# Designing a nanobody against the nesprin-2 calponin-homology domain

Target, the calponin-homology domain of human nesprin-2: DTQKKAFTCWINSQLARHTSPSVISDLFTDIKKGHVLLDLLEVLSGQQLPRDKGSNTFQCRINIEHALTFLRNRSIKLINIHVTDIIDGNPSIILGLIWTIILHFH

Starting nanobody, numbered sequentially along its chain: EVQLVESGGGLVQPGRSLTLSCAASGFISDDDIMGWYRQAPGKQRELVAAIFSGEKRYADSVKGRFTISRDNAKNSIYLQMNSLRPEDTALYYCAAILLRGSSGTYWGQGTQVTVSS

Predicted starting complex, target first:
Amino acid sequence: DTQKKAFTCWINSQLARHTSPSVISDLFTDIKKGHVLLDLLEVLSGQQLPRDKGSNTFQCRINIEHALTFLRNRSIKLINIHVTDIIDGNPSIILGLIWTIILHFH
Amino acid sequence: EVQLVESGGGLVQPGRSLTLSCAASGFISDDDIMGWYRQAPGKQRELVAAIFSGEKRYADSVKGRFTISRDNAKNSIYLQMNSLRPEDTALYYCAAILLRGSSGTYWGQGTQVTVSS
């Protein structure tokens, strides 16, 4: 729970730097919104990432997959992390993903 | 503002052990990440180990040989390096990754570890 609060604070500080700023309130339920990971990674990497426009469930899943693909293409090990883990709000998987991102992009 | 000072590096023979220390000045909480990174000549800086709220992560190449620990009373972290190999030769950096407030990453100047016969 301490990690959830720290990561939420950190993510919001990064999202505030995006050209389209946003805020999350509950990491485990909000991370599945399609833009969150993409915006985060765009801020951290300085690159635009591919995204499908819109916000329905199908588009959110595709945009999460874009984010995971971007990370894998940077040789970031995402062992046993799949789109469904993010959609399902799996706490240990989500915390592990965020920790991996922080350690890589520091 | 955080300052980090590493110590404990040196020249050792393969198979031997070293303990690195990193003393922090300034505020670092359990909600912040501390870790060790290393950079060998001609290579990119890479994660070695990190500690966050008691949870630890290690690079695959050091699992089972290196142990990170943290002493909050001394505002310090340590890296116990056992069974050292020539490929562990690198400049080892302590890092603090502050997640709350004024987020940012702070680095020490590094301590050299050389594993050679």

All structures and binding changes described here are computed predictions, not experimental observations.

## 1. F52M and R100Y

The binder's Phe52, in CDR2, rests against target Gln3, Phe7 and Trp99, while its Arg100, in CDR3, meets target Lys5, Ala6 and Cys9. What happens when they become methionine and tyrosine?

Result: a predicted gain, and this variant becomes the baseline. Met52 keeps the same partners, and Tyr100 touches Ala6 and Cys9. A flexible chain may fit the target's aromatic rings better, and tyrosine removes a positive charge beside Lys5, but this pairing cannot separate the effects.

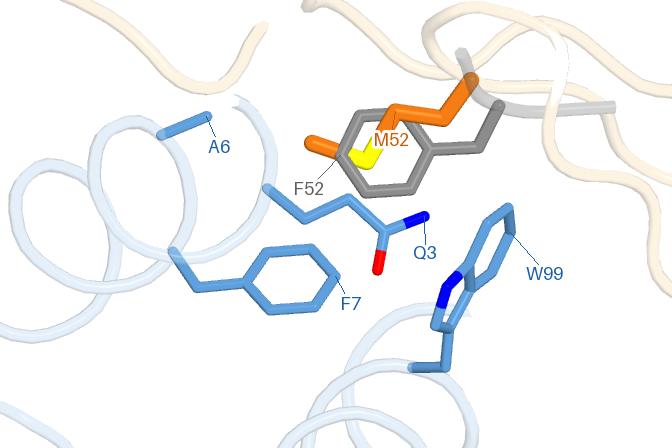
F52M beside target Gln3, Phe7 and Trp99, with the old side chain gray, the new one orange and target residues blue. The close-ups each come from a single predicted structure, whose polar contacts are dashed; the text goes by what most predictions agree on, which may be fewer bonds.

## 2. S103G

Binder Ser103, in CDR3, hydrogen-bonds to target Arg17. How does glycine, with no side chain, compare?

Result: S103G is predicted to strengthen binding and joins the baseline. Gly103 makes no lasting target contact, so contacts do not explain the gain. Glycine may let the loop adopt a more favorable backbone shape.

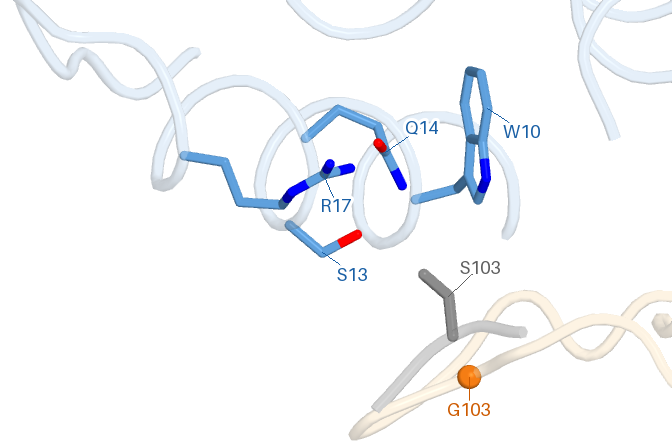
S103G with target Trp10, Ser13, Gln14 and Arg17.

## 3. M52L and I97F

Binder Met52 touches target Gln3, Phe7 and Trp99, and Ile97 in CDR3 touches target Ile102 and His106. What do leucine and phenylalanine, also hydrophobic, do here?

Result: the pair comes out behind in the prediction and is dropped. Leu52 keeps its neighbors, but Phe97 trades Ile102 for target Leu103, and binder Leu99 also loses Ile102. Poorer packing there may outweigh a new hydrogen bond from binder Tyr100 to the target's Ala6 backbone, though either substitution could be responsible.

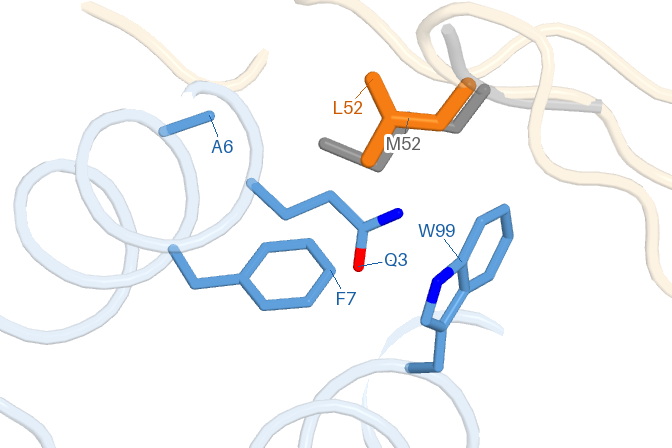
M52L among target Gln3, Ala6, Phe7 and Trp99.

## 4. L99V

In CDR3, Leu99 nestles among target Ala6, Phe7, Trp10 and Ile102. Does it matter that valine is one carbon smaller?

Result: a large predicted loss, so leucine stays. Val99 retains only Trp10. Shorter and branched nearer the backbone, it probably cannot reach across this hydrophobic patch.

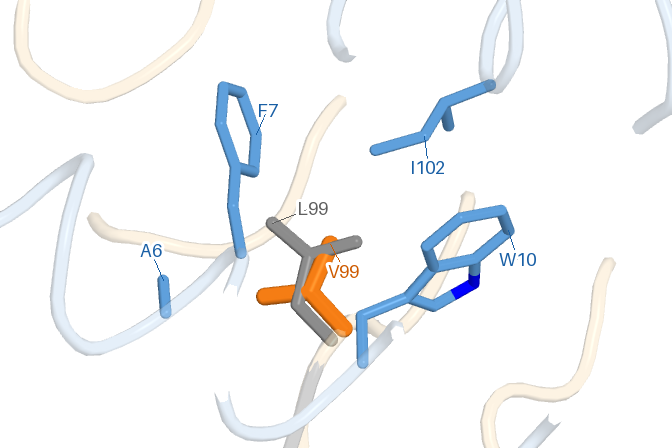
L99V with target Ala6, Phe7, Trp10 and Ile102.

## 5. E55N

Glu55 in CDR2 hydrogen-bonds to target Gln3. What follows from substituting the shorter, uncharged asparagine?

Result: E55N comes out slightly ahead in the prediction and enters the baseline. Asn55 touches Gln3 without the hydrogen bond. Perhaps that bond did not quite repay the cost of drawing a charged group partly out of water.

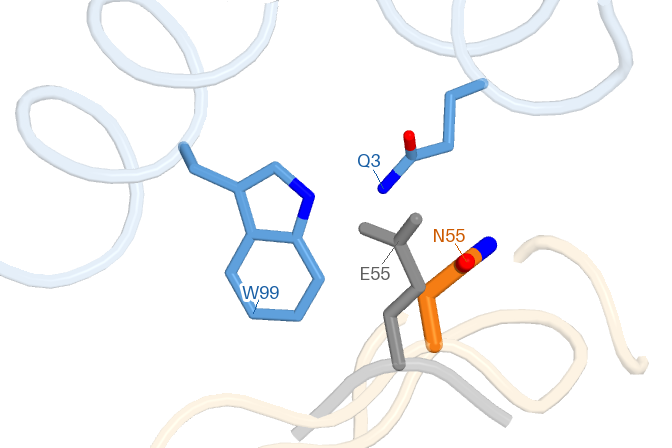
E55N near target Gln3 and Trp99.

## 6. N55W

Binder Asn55 now lies against target Gln3. How does a bulky tryptophan fare in its place?

Result: essentially no predicted change, and Asn55 remains. Trp55 also touches Gln3, while binder Arg57 loses its contact with target Trp99 and its hydrogen bond to the target's Gly96 backbone. The position seems to have room for bulk without rewarding it.

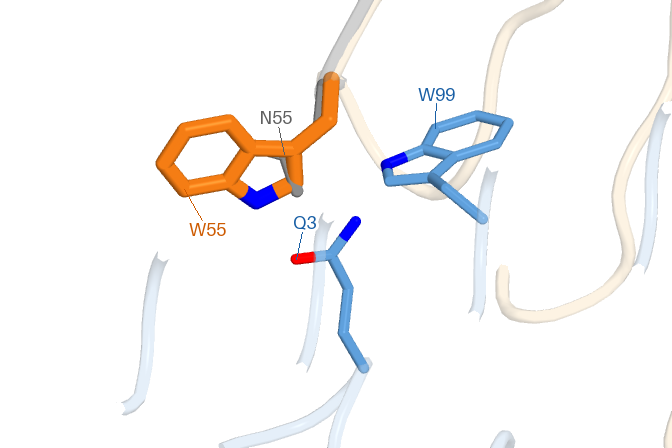
N55W near target Gln3 and Trp99.

## 7. M52F

Binder Met52, against target Gln3, Phe7 and Trp99, arrived as part of a pair. What if it alone returns to phenylalanine?

Result: the reversal is predicted to weaken binding, so methionine stays. Phe52 has the same partners, and binder Asn55 and Tyr100 gain interactions, but binder Ala50 loses target Trp99 and binder Leu99 loses target Ile102. This isolates a benefit of methionine, whose flexibility may let nearby residues settle against the target.

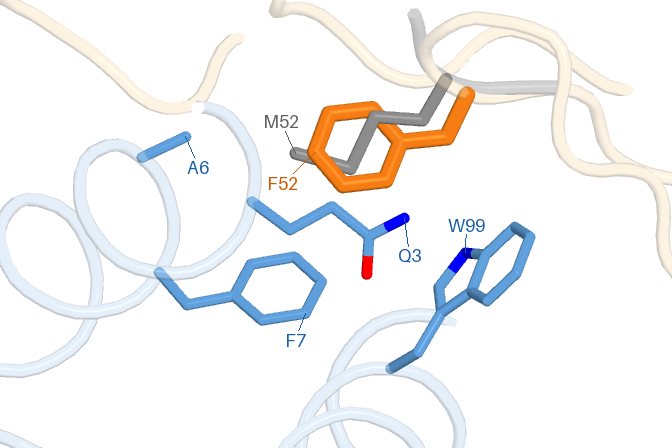
M52F among target Gln3, Ala6, Phe7 and Trp99.

## 8. M52F and N55V

Binder Met52 and Asn55 both touch target Gln3, with Met52 also reaching Phe7 and Trp99. How does phenylalanine at 52 behave with valine at 55?

Result: a predicted loss, leaving the baseline unchanged. Phe52 keeps methionine's partners and Val55 moves onto Trp99, while binder Ala50 loses Trp99 and binder Asp31 loses target Thr2. Valine apparently fails to make up for the cost of phenylalanine.

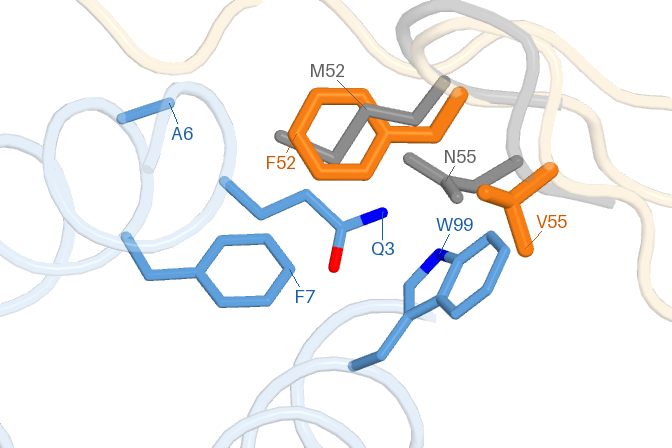
M52F and N55V with target Gln3, Ala6, Phe7 and Trp99.

## 9. I33Y

Ile33 in CDR1 leans on target Ile102. What does the larger, aromatic tyrosine make of this contact?

Result: I33Y falls far behind in the prediction and is discarded. The binder can no longer be placed reliably, so its new contacts are uncertain. The ring may be too large for the space that isoleucine fills.

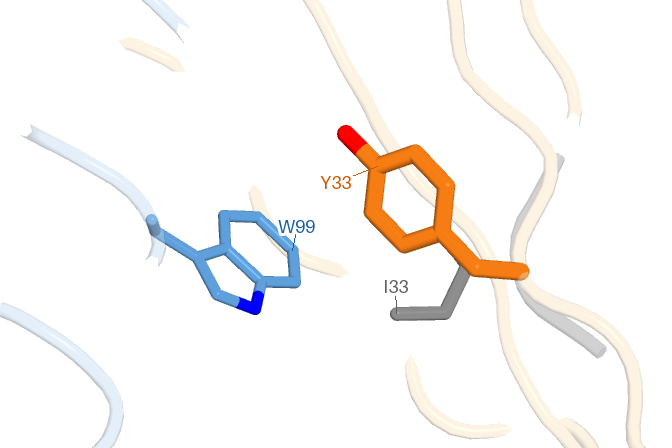
I33Y with target Trp99, the old binder superimposed on the new pose.

## 10. Y100F

Binder Tyr100 covers target Ala6 and Cys9. Does its hydroxyl, which phenylalanine lacks, make a difference?

Result: the prediction is about level, and tyrosine is retained. Phe100 covers the same residues, suggesting that the ring supplies the contact. Binder Arg57 again loses its bond to target Gly96 with little apparent cost.

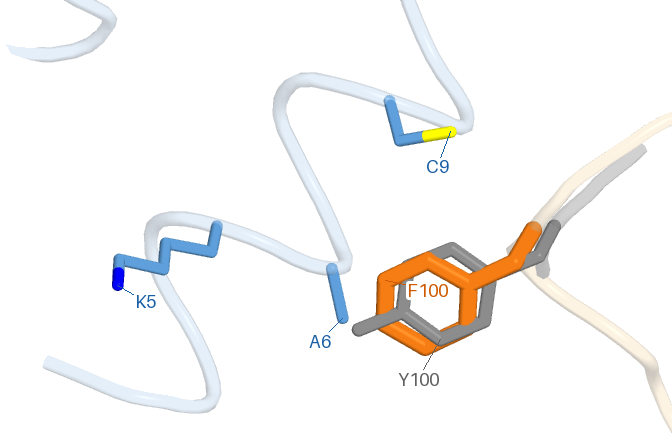
Y100F beside target Lys5, Ala6 and Cys9.

## 11. A50M

The small Ala50 in CDR2 sits against target Trp99 and Leu103. What happens when it lengthens to methionine?

Result: A50M is predicted to weaken binding greatly, so alanine stays. Met50 keeps only Leu103. In the binder's framework, Leu47 loses its contact with Leu103, and Tyr37 its hydrogen bond to that residue's backbone. Despite new contacts elsewhere, the added bulk probably disrupts a close fit.

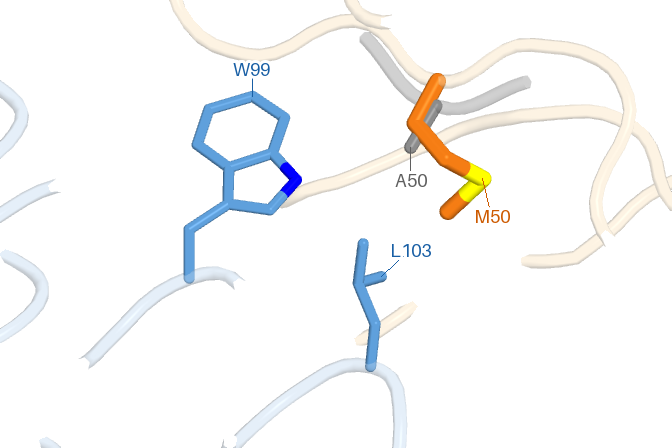
A50M against target Trp99 and Leu103.

## 12. Y100R and T105S

In CDR3, Tyr100 touches target Ala6 and Cys9, and Thr105 touches target His106. What comes of restoring arginine while trimming threonine to serine?

Result: a predicted loss, and neither is kept. Arg100 adds target Lys5 to its neighbors, and Ser105 adds a hydrogen bond to His106, so extra contacts need not help. Repulsion between Arg100 and Lys5 is plausible, but the serine could also contribute.

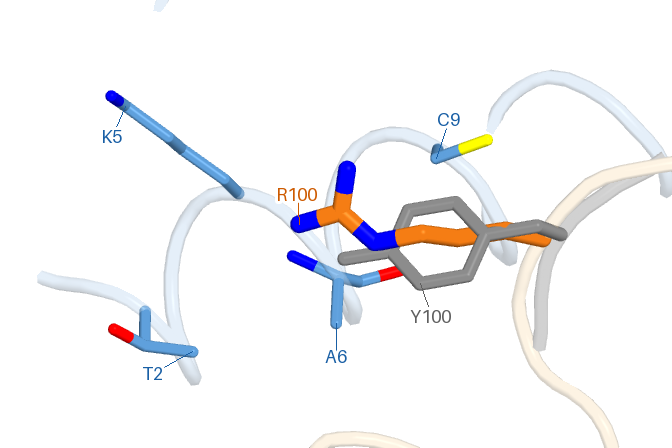
Y100R with target Thr2, Lys5, Ala6 and Cys9.

## 13. R57N

Arg57 in CDR2 lies along target Trp99 and hydrogen-bonds to target Thr100 and the Gly96 backbone. How does a shorter, neutral polar side chain compare?

Result: a large predicted loss, and arginine remains. The binder takes a different pose, in which Asn57 hydrogen-bonds to target Asn56 and touches target Phe58. Arginine's long stem and polar tip probably help hold the original orientation.

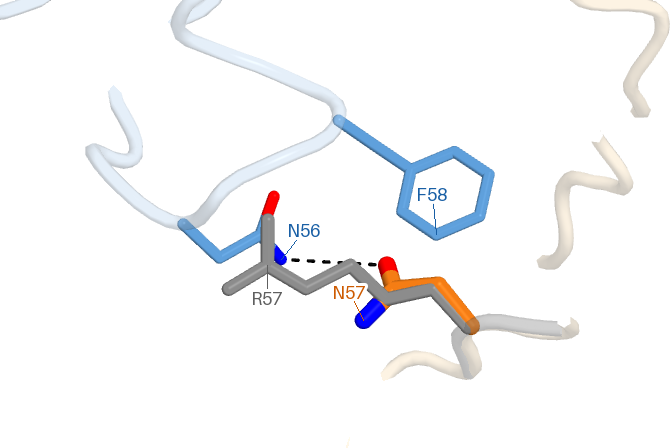
R57N with target Asn56 and Phe58, the old binder superimposed on the new pose.

## 14. I97R and G101V

Binder Ile97 contacts target Ile102, while Gly101, further along CDR3, only grazes target Cys9 and Ser13. What do arginine and valine bring?

Result: this variant comes out behind in the prediction and is set aside. Arg97 still touches Ile102 and hydrogen-bonds to target His106 and the backbones of Ile102 and Phe105. Val101 finds no stable partner, and binder Arg57 loses its bonds to target Gly96 and Thr100. Burying a charge or stiffening the loop could each explain the loss.

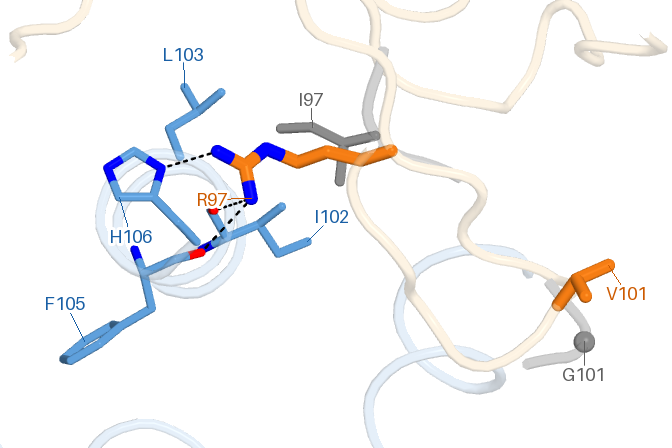
I97R and G101V with target Ile102, Leu103, Phe105 and His106.

## 15. A50F and T105Q

Binder Ala50 meets target Trp99 and Leu103, and binder Thr105 meets target His106. What if both grow, to phenylalanine and glutamine?

Result: the pair is predicted to weaken binding sharply, and the baseline stands. Both keep their partners, and Gln105 adds a hydrogen bond to His106, but binder Leu99 loses target Ile102. Crowding at position 50 would agree with A50M, although glutamine's share is unknown.

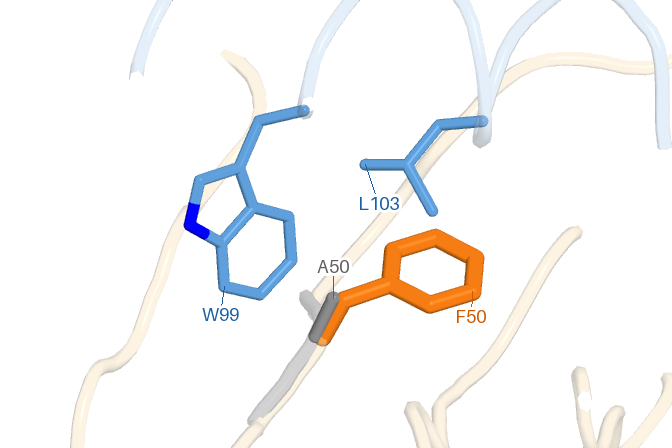
A50F against target Trp99 and Leu103.

## 16. M52Y

Binder Met52 adjoins target Gln3, Phe7 and Trp99. How does tyrosine, a ring with a polar tip, suit these mixed neighbors?

Result: a large predicted loss, so Met52 is kept. Tyr52 touches the same residues, and hydrogen bonds appear elsewhere, but binder Asp31 and Tyr37 lose their contacts with target Thr2 and His106, respectively. A rigid ring again seems to fit poorly, and the hydroxyl may add crowding or become unfavorably buried.

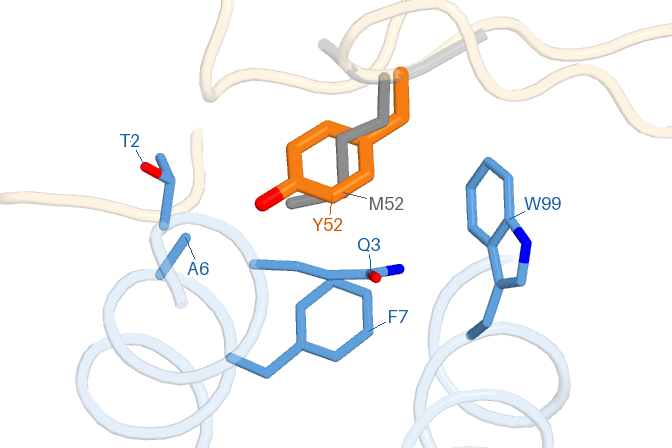
M52Y among target Thr2, Gln3, Phe7 and Trp99.

## 17. I51F and T105H

Ile51 in CDR2 just brushes target Trp99, and binder Thr105 rests on target His106. What is the effect of giving each a ring?

Result: the variant lands far behind in the prediction and is dropped. No dependable binding arrangement emerges, so contacts cannot explain the loss. Phe51 might disturb the binder's own packing, or His105 might crowd the target.

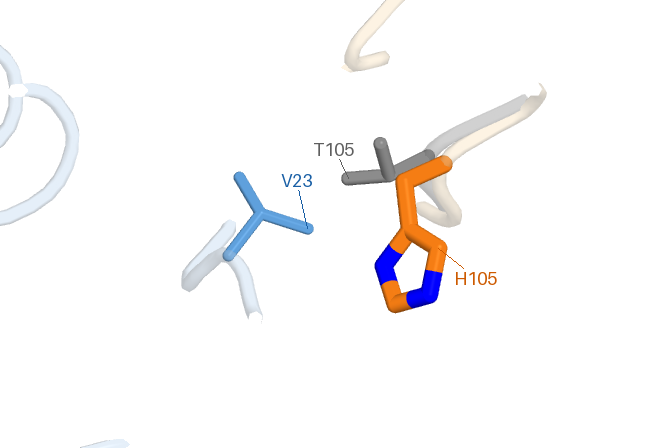
T105H with target Val23, the old binder superimposed on the new pose.

## 18. N55F

Binder Asn55 touches target Gln3. What changes with the nonpolar ring of phenylalanine?

Result: predicted binding is about the same, and Asn55 stays. Phe55 still meets Gln3, with a few contacts shifting elsewhere. Since asparagine, tryptophan and phenylalanine fare alike, the slight gain from E55N may reflect removal of the charge.

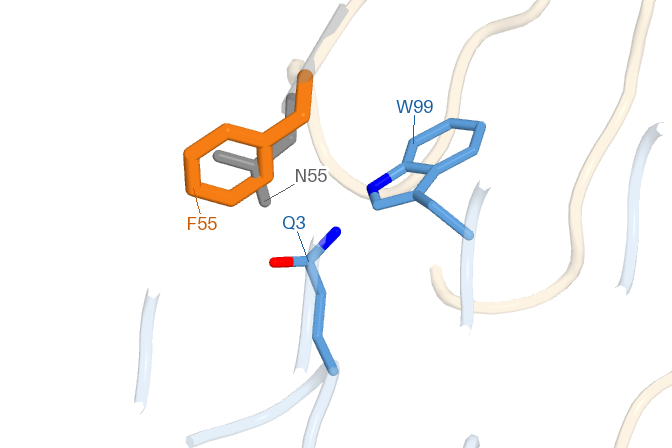
N55F near target Gln3 and Trp99.

## What does this target want from a binder?

The best design carries F52M, E55N, R100Y and S103G. It comes out far ahead of the start in the prediction, with a confidently modelled interface.

Final sequence: EVQLVESGGGLVQPGRSLTLSCAASGFISDDDIMGWYRQAPGKQRELVAAIMSGNKRYADSVKGRFTISRDNAKNSIYLQMNSLRPEDTALYYCAAILLYGSGGTYWGQGTQVTVSS

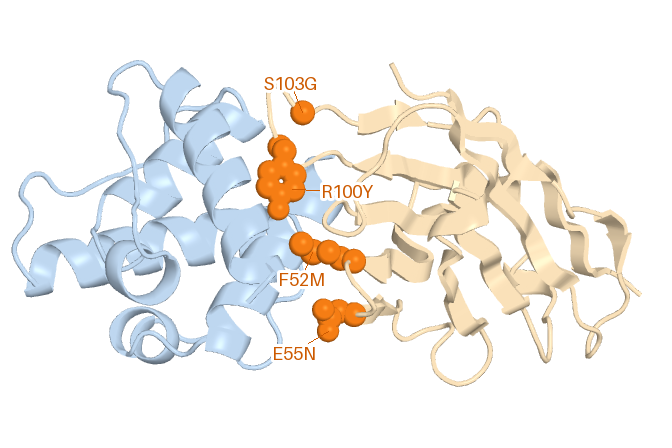
The whole final complex, with the target pale blue, the binder pale orange and side chains that differ from the start as orange spheres.

The predictions favor a closely fitted hydrophobic center. Binder Leu99 spans target Ala6, Phe7, Trp10 and Ile102, and binder Ile33 and Ile97 also meet Ile102. Target Trp99 is best served by a small Ala50, a flexible Met52 and a long Arg57 that also hydrogen-bonds to target Thr100. The binder's framework residues Tyr37, Leu47 and Trp107 cover the area around target Leu103 and His106, though no variant tests them.

Around that center, the predictions favor glycine at binder position 103 and, slightly, an uncharged residue at 55, while tyrosine and phenylalanine serve about equally at 100. They argue against enlarging positions 33 or 50, placing a ring at 52, or shortening 57 or 99. In these models, extra hydrogen bonds do not compensate for disturbing the central fit.